# Designing a minibinder for a Listeria WXG100 protein

The target is a WXG100 family type VII secretion target from Listeria.

Target sequence: MANRIKIHGDKLEEAISYANQLEKSIQESYQKCETFKGNLDDSKWSGAARDAFVAYFDLIYQYHQELHTTITYNGKALKALHTHIADYNDLPKVKEVRNLS

Starting binder sequence: RRDRDDDADESVKKLIKLAKELLQDVIQQFVQRRKAFDALDDIEDDDDEDSEDIKRRFRRLDEIMEAYYRAVGRLWRLFIKESRKEDRDRDDDE

Computed backbone of the complex, before any changes:
């Protein structure tokens, strides 16, 4: 019972670390999308194919917003659960099971 | 190097480079998401509703990322195909 709770804490720390890295990467790719859009707007590419590409590219902006919102909320949920487990580990009976400082 | 064709080539090369970098970012995002999910999957969830809820949230993130990855890949293939047509049209003299 107590060992399962400690294992959850370690795995949650790993998941939080990867979720933070993912959120940062999504922010970086969003900035690259903005740079790409600027370069595309400055290019000589024209015609119906370009207009269709721009319309699809606007969907990418929407997906980035959804991804960023989703990973941000998922990260908050992970951190809240991690805190809840840490509070459980501070209970007197759980402290008797745990060794160390 | 003073030709206008050189300027157009540099713009296309810059766009192709950025498209490749965006694709690499998407692949890395997919890997990092998989690693986060693998860490969560090792957690026993029979006894904890919050753990199950978080796993559902990450499965939903996976669905969104799959749709996003397919859209990005489709857009980059379309862009590369159209940029090659622009080069060929410039080379072909009517």
């Amino acid at each position: 019972m107590a060992n399962r709770i400690k294992i959850h804490g370690d795995k949650l720390e790993e998941a939080i670390s990867y979720a933070n890295q993912l959120e940062k990467s999504i922010q970086e790719s969003y900035q690259k999308c903005e740079t790409f859009k600027g370069n595309l707007d400055d290019s000589k590419w024209s015609g119906a194919a370009r207009d269709a590409f721009v319309a699809y590219f606007d969907l990418i902006y929407q997906y980035h917003q959804e991804l960023h919102t989703t990973i941000t909320y998922n990260g908050k949920a992970l951190k809240a659960l991690h805190t809840h487990i840490a509070d459980y580990n501070d209970l007197p009976k759980v402290k008797e099971v745990r060794n160390l400082s | 190097r003073r030709d206008r064709d050189d300027d157009a080539d540099e713009s296309v090369k810059k766009l192709i480079k950025l498209a490749k970098e965006l694709l690499q970012d998407v692949i890395q995002q997919f890997v990092q998401r998989r690693k986060a999910f693998d860490a969560l999957d090792d957690i026993e969830d029979d006894d904890d509703e919050d753990s199950e809820d978080i796993k559902r949230r990450f499965r939903r993130l996976d669905e969104i990322m799959e749709a996003y990855y397919r859209a990005v890949g489709r857009l980059w293939r379309l862009f590369i195909k159209e940029s090659r047509k622009e080069d060929r049209d410039r080379d072909d003299d009517e």

All structures and binding changes here are computer predictions, not laboratory measurements.

## 1. Position 47

What does leucine in place of Asp47, in the loop between the binder's two helices, do to the starting design?

Predicted binding is unchanged. The aspartate has no stable partner, whereas leucine reaches the target's Ile85. Elsewhere, binder Leu22 and Phe58 lose contact with target Lys32 and Ile71, which may offset the new hydrophobic contact. The starting design remains the current lead.

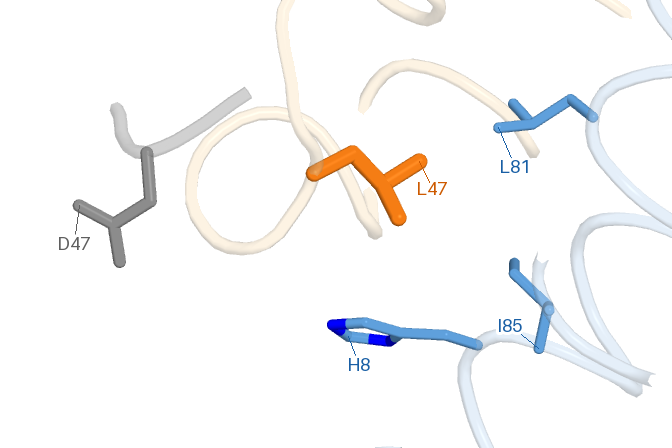
Leucine (orange) in place of Asp47 (gray), with target His8, Leu81 and Ile85 (blue) and the old binder overlaid on the new pose. Each close-up shows one of several predicted models, with close polar atoms joined by dashes; the text counts only contacts that most of the models share.

## 2. Positions 22, 54 and 64

What follows from valine in place of Leu22 on the first helix, with serine in place of Ile54 and leucine in place of Ile64 on the second?

The variant comes out level in the prediction and is set aside. The shorter valine keeps target Cys33 but loses Ser29 and Lys32. Serine only grazes Leu78 and Leu81, where isoleucine nestles against both and Ala77. Leu64 trades target Leu67 for Glu66 and Thr70. Some thinning of the packing appears tolerable.

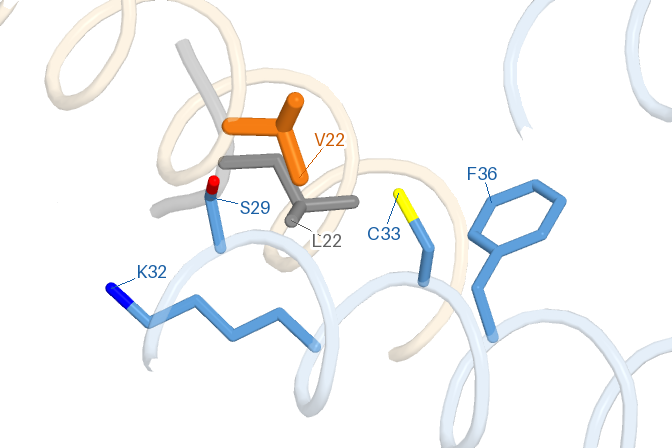
Valine in place of Leu22, with target Ser29, Lys32, Cys33 and Phe36.

## 3. Positions 35 and 50

How does the binder fare with tryptophan in place of Lys35 on the first helix and leucine in place of Asp50 on the second?

Predicted binding holds steady, and neither mutation is kept. Tryptophan lies against target Tyr18, just as lysine does. Leu50 retains the contact with target Leu81 and adds His84. Extra hydrophobic surface at these sites brings no evident net benefit.

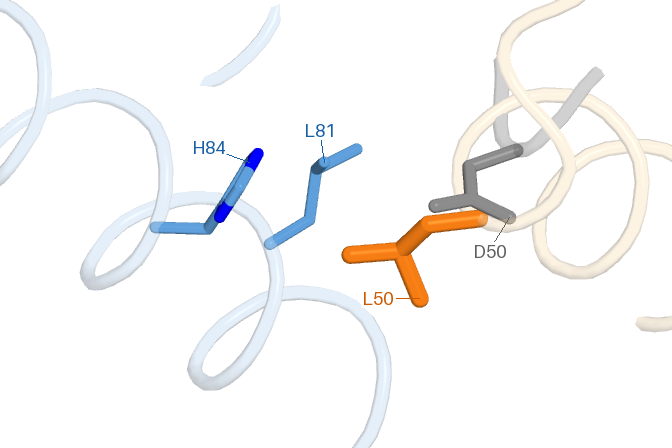
Leucine in place of Asp50, with target Leu81 and His84.

## 4. Positions 35 and 54

What about isoleucine in place of Lys35, paired with threonine in place of Ile54?

The prediction is about the same, so the current lead stands. Ile35 also meets target Tyr18, suggesting that this ring accepts varied side chains. Threonine, branched like isoleucine but smaller and more polar, keeps target Ala77 and Leu78 while losing Leu81.

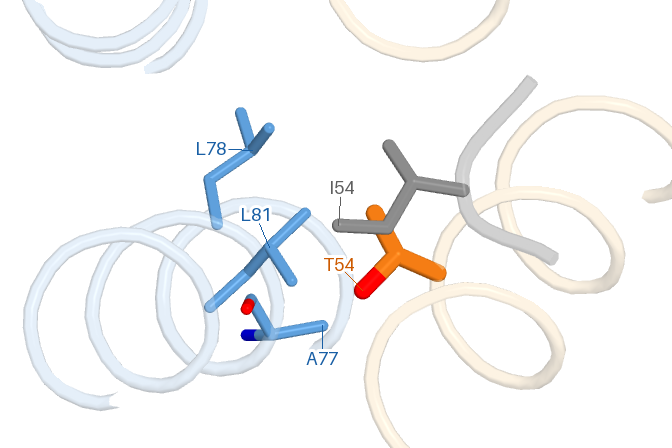
Threonine in place of Ile54, with target Ala77, Leu78 and Leu81.

## 5. Positions 18 and 58

What happens with tyrosine in place of Leu18 on the first helix and glycine in place of Phe58 on the second?

Predicted binding is reduced, and the variant is dropped. In the current lead, Leu18 rests on target Thr35 and Phe36, while Phe58 covers Ile71, Asn74 and Leu78. The variant cannot be placed reliably, so its contacts are unknown. Tyrosine may crowd its site, or glycine may leave a gap and loosen the helix.

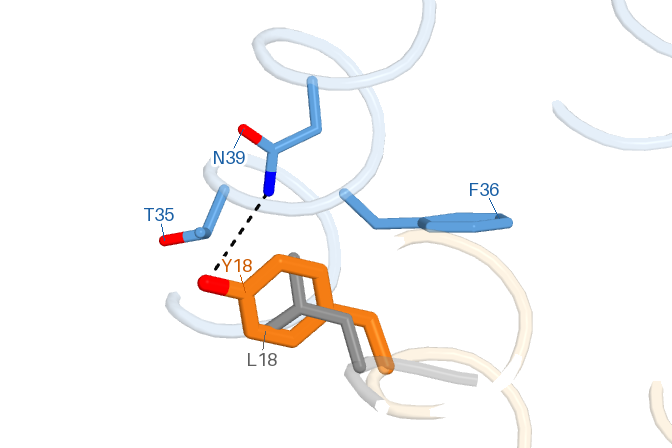
Tyrosine in place of Leu18, with target Thr35, Phe36 and Asn39.

## 6. Positions 18 and 57

How does lysine in place of Leu18 do alongside isoleucine in place of Arg57 on the second helix?

This pair comes out behind in the prediction and is discarded. Again the modelled arrangement is uncertain. Lysine's charge may suit the surface around target Phe36 poorly. Arg57 hydrogen-bonds to target Asn74 through its backbone, which isoleucine could also do, so that bond offers no clear explanation.

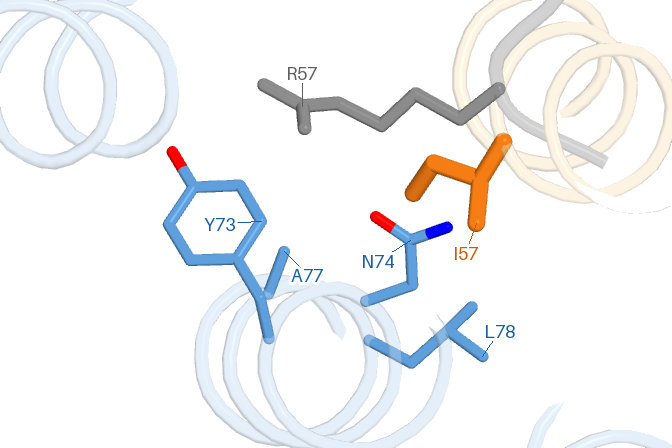
Isoleucine in place of Arg57, with target Tyr73, Asn74, Ala77 and Leu78.

## 7. Positions 44, 57 and 86

What comes of asparagine in place of Glu44 in the loop, plus tyrosine in place of Arg57 and aspartate in place of Glu86 on the second helix?

Predicted binding is reduced, leaving the starting design as the current lead. No dependable pose emerges. Neutral asparagine cannot reproduce Glu44's salt bridge with target Arg4, while Glu86 only brushes Trp45 and Ser46 to begin with. Both variants lacking Arg57 fall behind, but neither isolates its role.

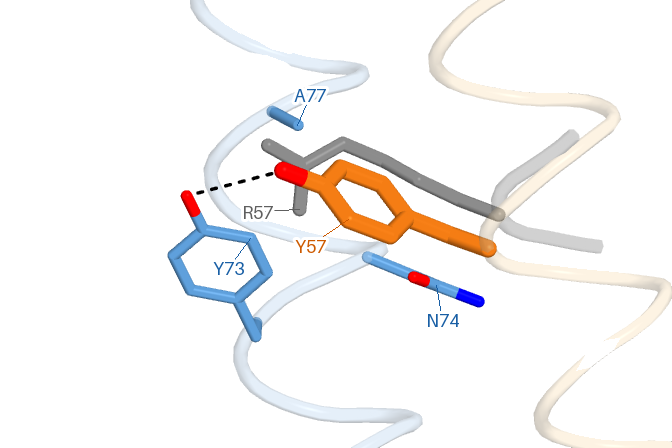
Tyrosine in place of Arg57, with target Tyr73, Asn74 and Ala77.

## 8. Position 71

What is the effect of arginine in place of Ala71 on the second helix?

Predicted binding is improved, and this variant becomes the current lead. Alanine contacts only target Ile60. Arginine keeps that contact, lies along Tyr63 and hydrogen-bonds to it, and makes a backbone hydrogen bond to Tyr56. A long side chain with a polar tip probably suits this patch, which mixes hydrophobic surface with tyrosine hydroxyls.

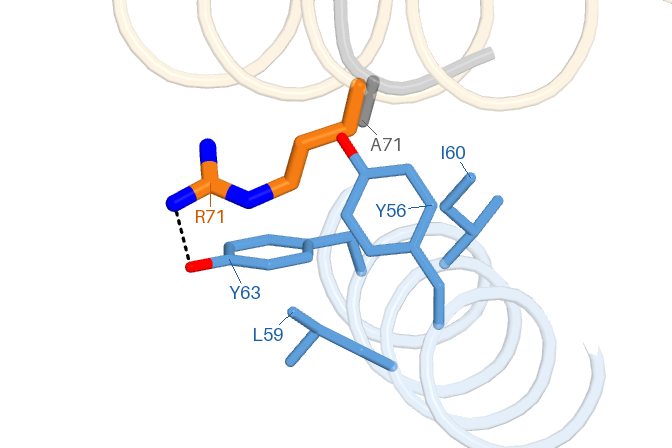
Arginine in place of Ala71, with target Tyr56, Leu59, Ile60 and Tyr63.

## 9. Positions 50 and 64

How do glutamate in place of Asp50 and methionine in place of Ile64 compare with the current lead?

They come out ahead in the prediction, and both are carried forward. Glutamate stays against target Leu81 and, with its longer reach, hydrogen-bonds to His84 and the Leu81 backbone. Flexible methionine keeps isoleucine's contacts with Glu66, Leu67 and Thr70, adding packing and a backbone hydrogen bond to Tyr63. Binder Arg71 meanwhile lets go of Tyr63. Either mutation, or both, could account for the gain.

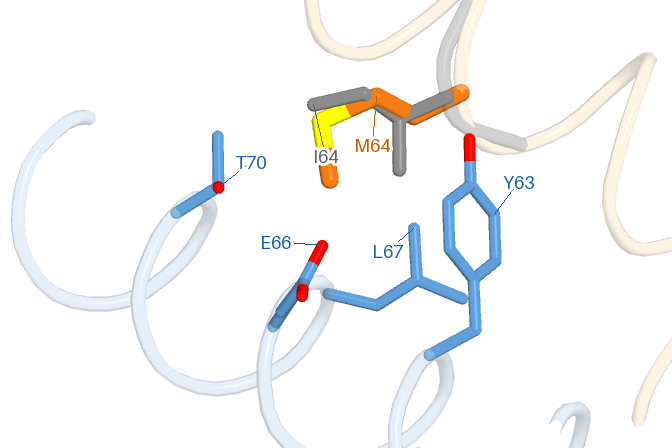
Methionine in place of Ile64, with target Tyr63, Glu66, Leu67 and Thr70.

## 10. Position 25

What does leucine in place of Asp25 on the first helix do?

Predicted binding is sharply reduced, so aspartate stays. Both side chains sit against target Ser29, but only aspartate forms a salt bridge with Lys32. Since this is the sole mutation, losing that charge pair is the likeliest cause.

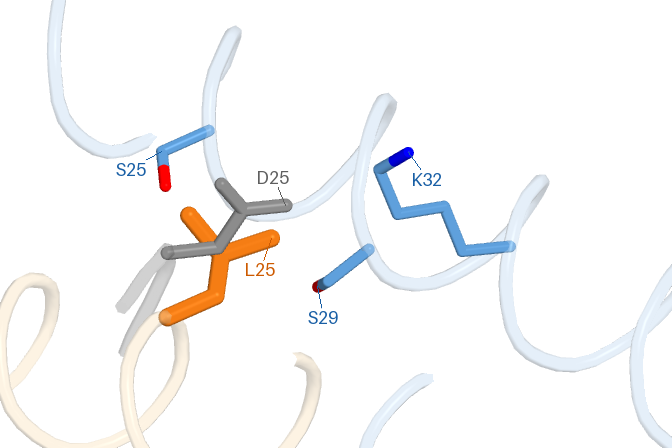
Leucine in place of Asp25, with target Ser25, Ser29 and Lys32.

## 11. Positions 65 and 71

What results from alanine in place of Met65 and asparagine in place of Arg71, both on the second helix?

The variant comes out far behind in the prediction and is not kept. Methionine leans on target Leu67, whereas alanine finds no lasting partner. Asparagine meets Leu59 instead of arginine's Tyr56 and Ile60. Both replacements are shorter and probably leave this stretch underfilled, though their effects cannot be separated.

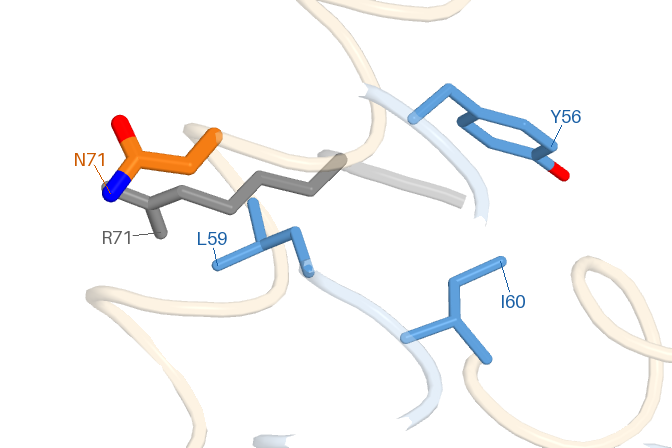
Asparagine in place of Arg71, with target Tyr56, Leu59 and Ile60.

## 12. Position 33

How does the design respond to serine in place of Arg33 on the first helix?

Predicted binding is improved, making this the current lead. Both residues merely skim target Leu22, so their own contacts do not explain the result. Binder Phe58 newly reaches target Ala19, hinting that removing a bulky, charged side chain lets the helices settle differently.

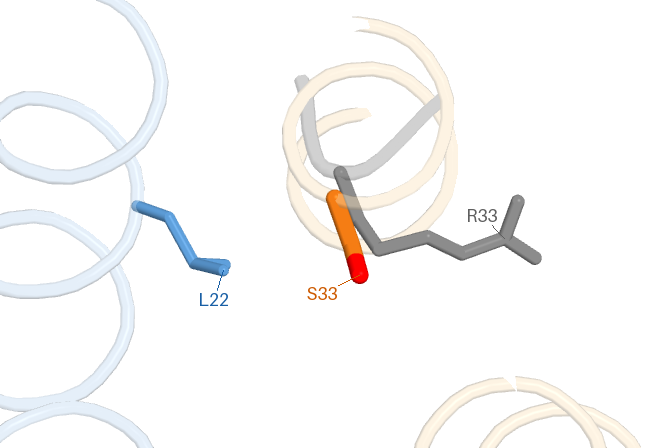
Serine in place of Arg33, with target Leu22.

## 13. Position 47

What about glutamine in place of Asp47 in the loop?

Predicted binding is unchanged, and the mutation is left behind. Neither side chain holds a stable contact with the target. Together with the leucine variant, this suggests that the position matters little.

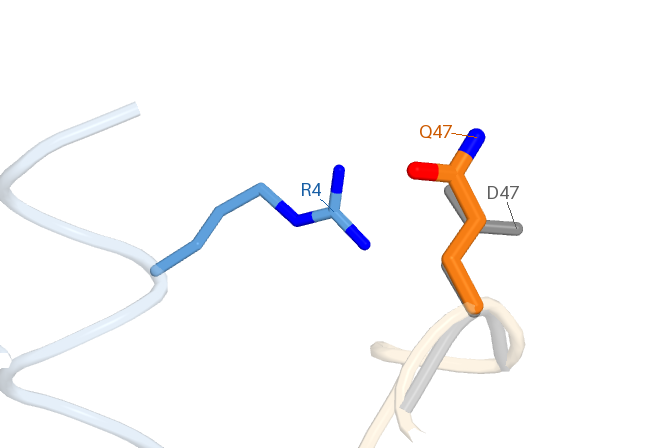
Glutamine in place of Asp47, with target Arg4.

## 14. Position 68

What happens with asparagine in place of Tyr68 on the second helix?

The prediction puts it level with the current lead, which is retained. Tyrosine spans target Ile60, Tyr63, His64 and Leu67 and hydrogen-bonds to His64. Asparagine keeps only Tyr63 and Leu67. Nearby, binder Met65 gains contact with target Leu22 and Ile26, perhaps compensating for the missing ring.

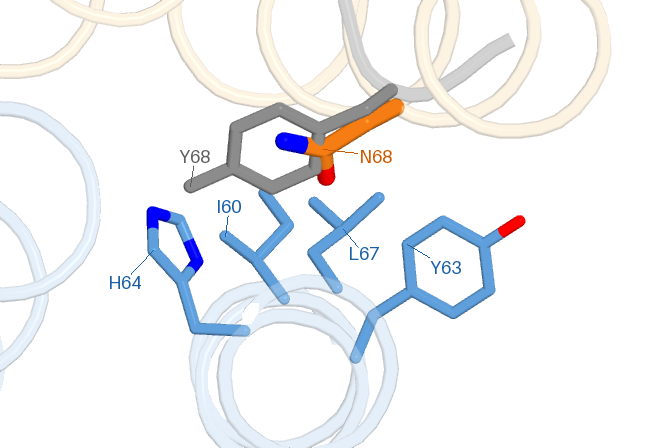
Asparagine in place of Tyr68, with target Ile60, Tyr63, His64 and Leu67.

## 15. Positions 43, 68 and 74

How does leucine in place of Ile43 in the loop fare with phenylalanine in place of Tyr68 and lysine in place of Arg74 on the second helix?

Predicted binding is reduced, and none of these is adopted. Residue 43 shifts from target Lys11 to His8, and residue 74 loses its faint touch on Tyr56. Phenylalanine keeps Ile60 and Tyr63 and adds Leu59, but leaves His64 and Leu67. Asparagine also lacks the His64 hydrogen bond without penalty, so that loss alone is an unlikely explanation.

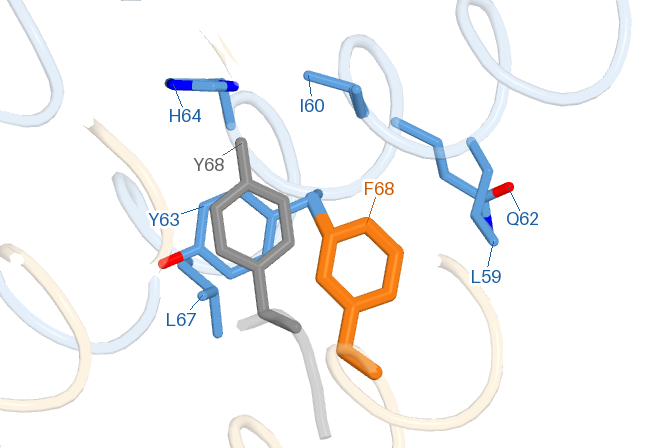
Phenylalanine in place of Tyr68, with target Leu59, Ile60, Gln62, Tyr63, His64 and Leu67.

## 16. Position 65

What is the effect of proline in place of Met65?

It comes out far behind in the prediction, so methionine remains. The contact with target Leu67 disappears. Further along the helix, binder Glu50, Ile54 and Arg57 lose their links to target His84, Leu81 and Asn74. Proline cannot donate a backbone hydrogen bond, so it probably distorts the helix as well as removing hydrophobic packing.

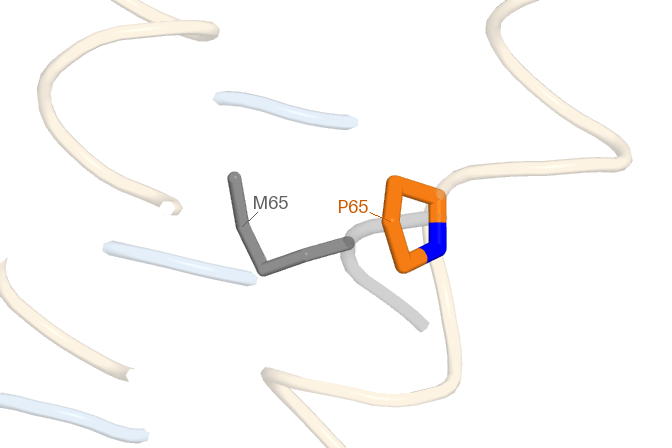
Proline in place of Met65, with the old binder overlaid on the new pose and no target residue near enough to show.

## 17. Positions 32, 65 and 79

What follows from leucine in place of Gln32 on the first helix, with leucine in place of Met65 and methionine in place of Phe79 on the second?

Predicted binding is improved, and all three mutations are carried forward. Leu32 keeps glutamine's contacts with target Gln21 and Leu22, plausibly matching the latter better. Leu65 preserves the packing on Leu67. Met79 keeps Phe53 but gives up Phe36 and Trp45, while binder Asp7 reaches target Lys44 and binder Ala8 and Ser11 settle against Trp45. No single mutation can be credited.

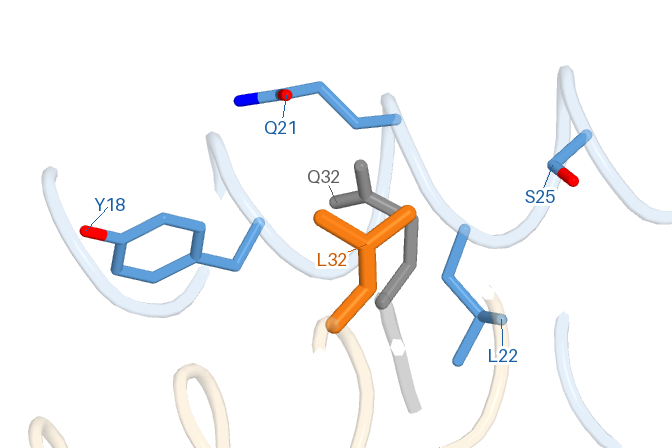
Leucine in place of Gln32, with target Tyr18, Gln21, Leu22 and Ser25.

## The resulting design

Variant 17 is the best overall. It comes out far ahead of the starting design in the prediction, with a confidently modelled interface. Its mutations are Leu32, Ser33, Glu50, Met64, Leu65, Arg71 and Met79.

Final binder sequence: RRDRDDDADESVKKLIKLAKELLQDVIQQFVLSRKAFDALDDIEDDDDEESEDIKRRFRRLDEMLEAYYRRVGRLWRLMIKESRKEDRDRDDDE

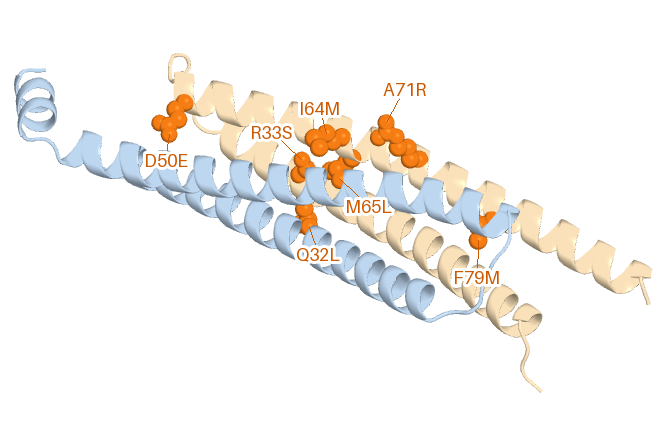
The final complex, with the target in pale blue, the binder in pale orange and the side chains that differ from the start as orange spheres.

## What this target wants from a binder

The predictions favor two intact helices with hydrophobic faces and well-placed polar groups. On the first helix, binder Leu15 and Leu18 cover target Phe36 and Phe57. Asp25 pairs with target Lys32, and its negative charge appears especially valuable. Binder Gln29 hydrogen-bonds to Ser25 and Ser29, and Asp42 pairs with Lys11, though neither is tested. Serine is favored over arginine at position 33.

On the second helix, the predictions favor a long, polar-tipped arginine at 71, near target Tyr56 and Tyr63, and a sizeable hydrophobic residue at 65, against Leu67. Glu50 beside target His84 and Met64 beside Tyr63 are supported as a pair, and Leu32, Leu65 and Met79 as a group. Binder Phe58 covers target Leu78, and Leu75 covers Ile60. Positions 35, 47 and 54 appear tolerant, and 68 accepts asparagine.

The predictions argue most clearly against removing the charge at 25, putting proline at 65, or shortening 65 and 71 together. Replacing Leu18, Arg57 or Phe58 also looks risky, although that evidence comes only from combined mutations.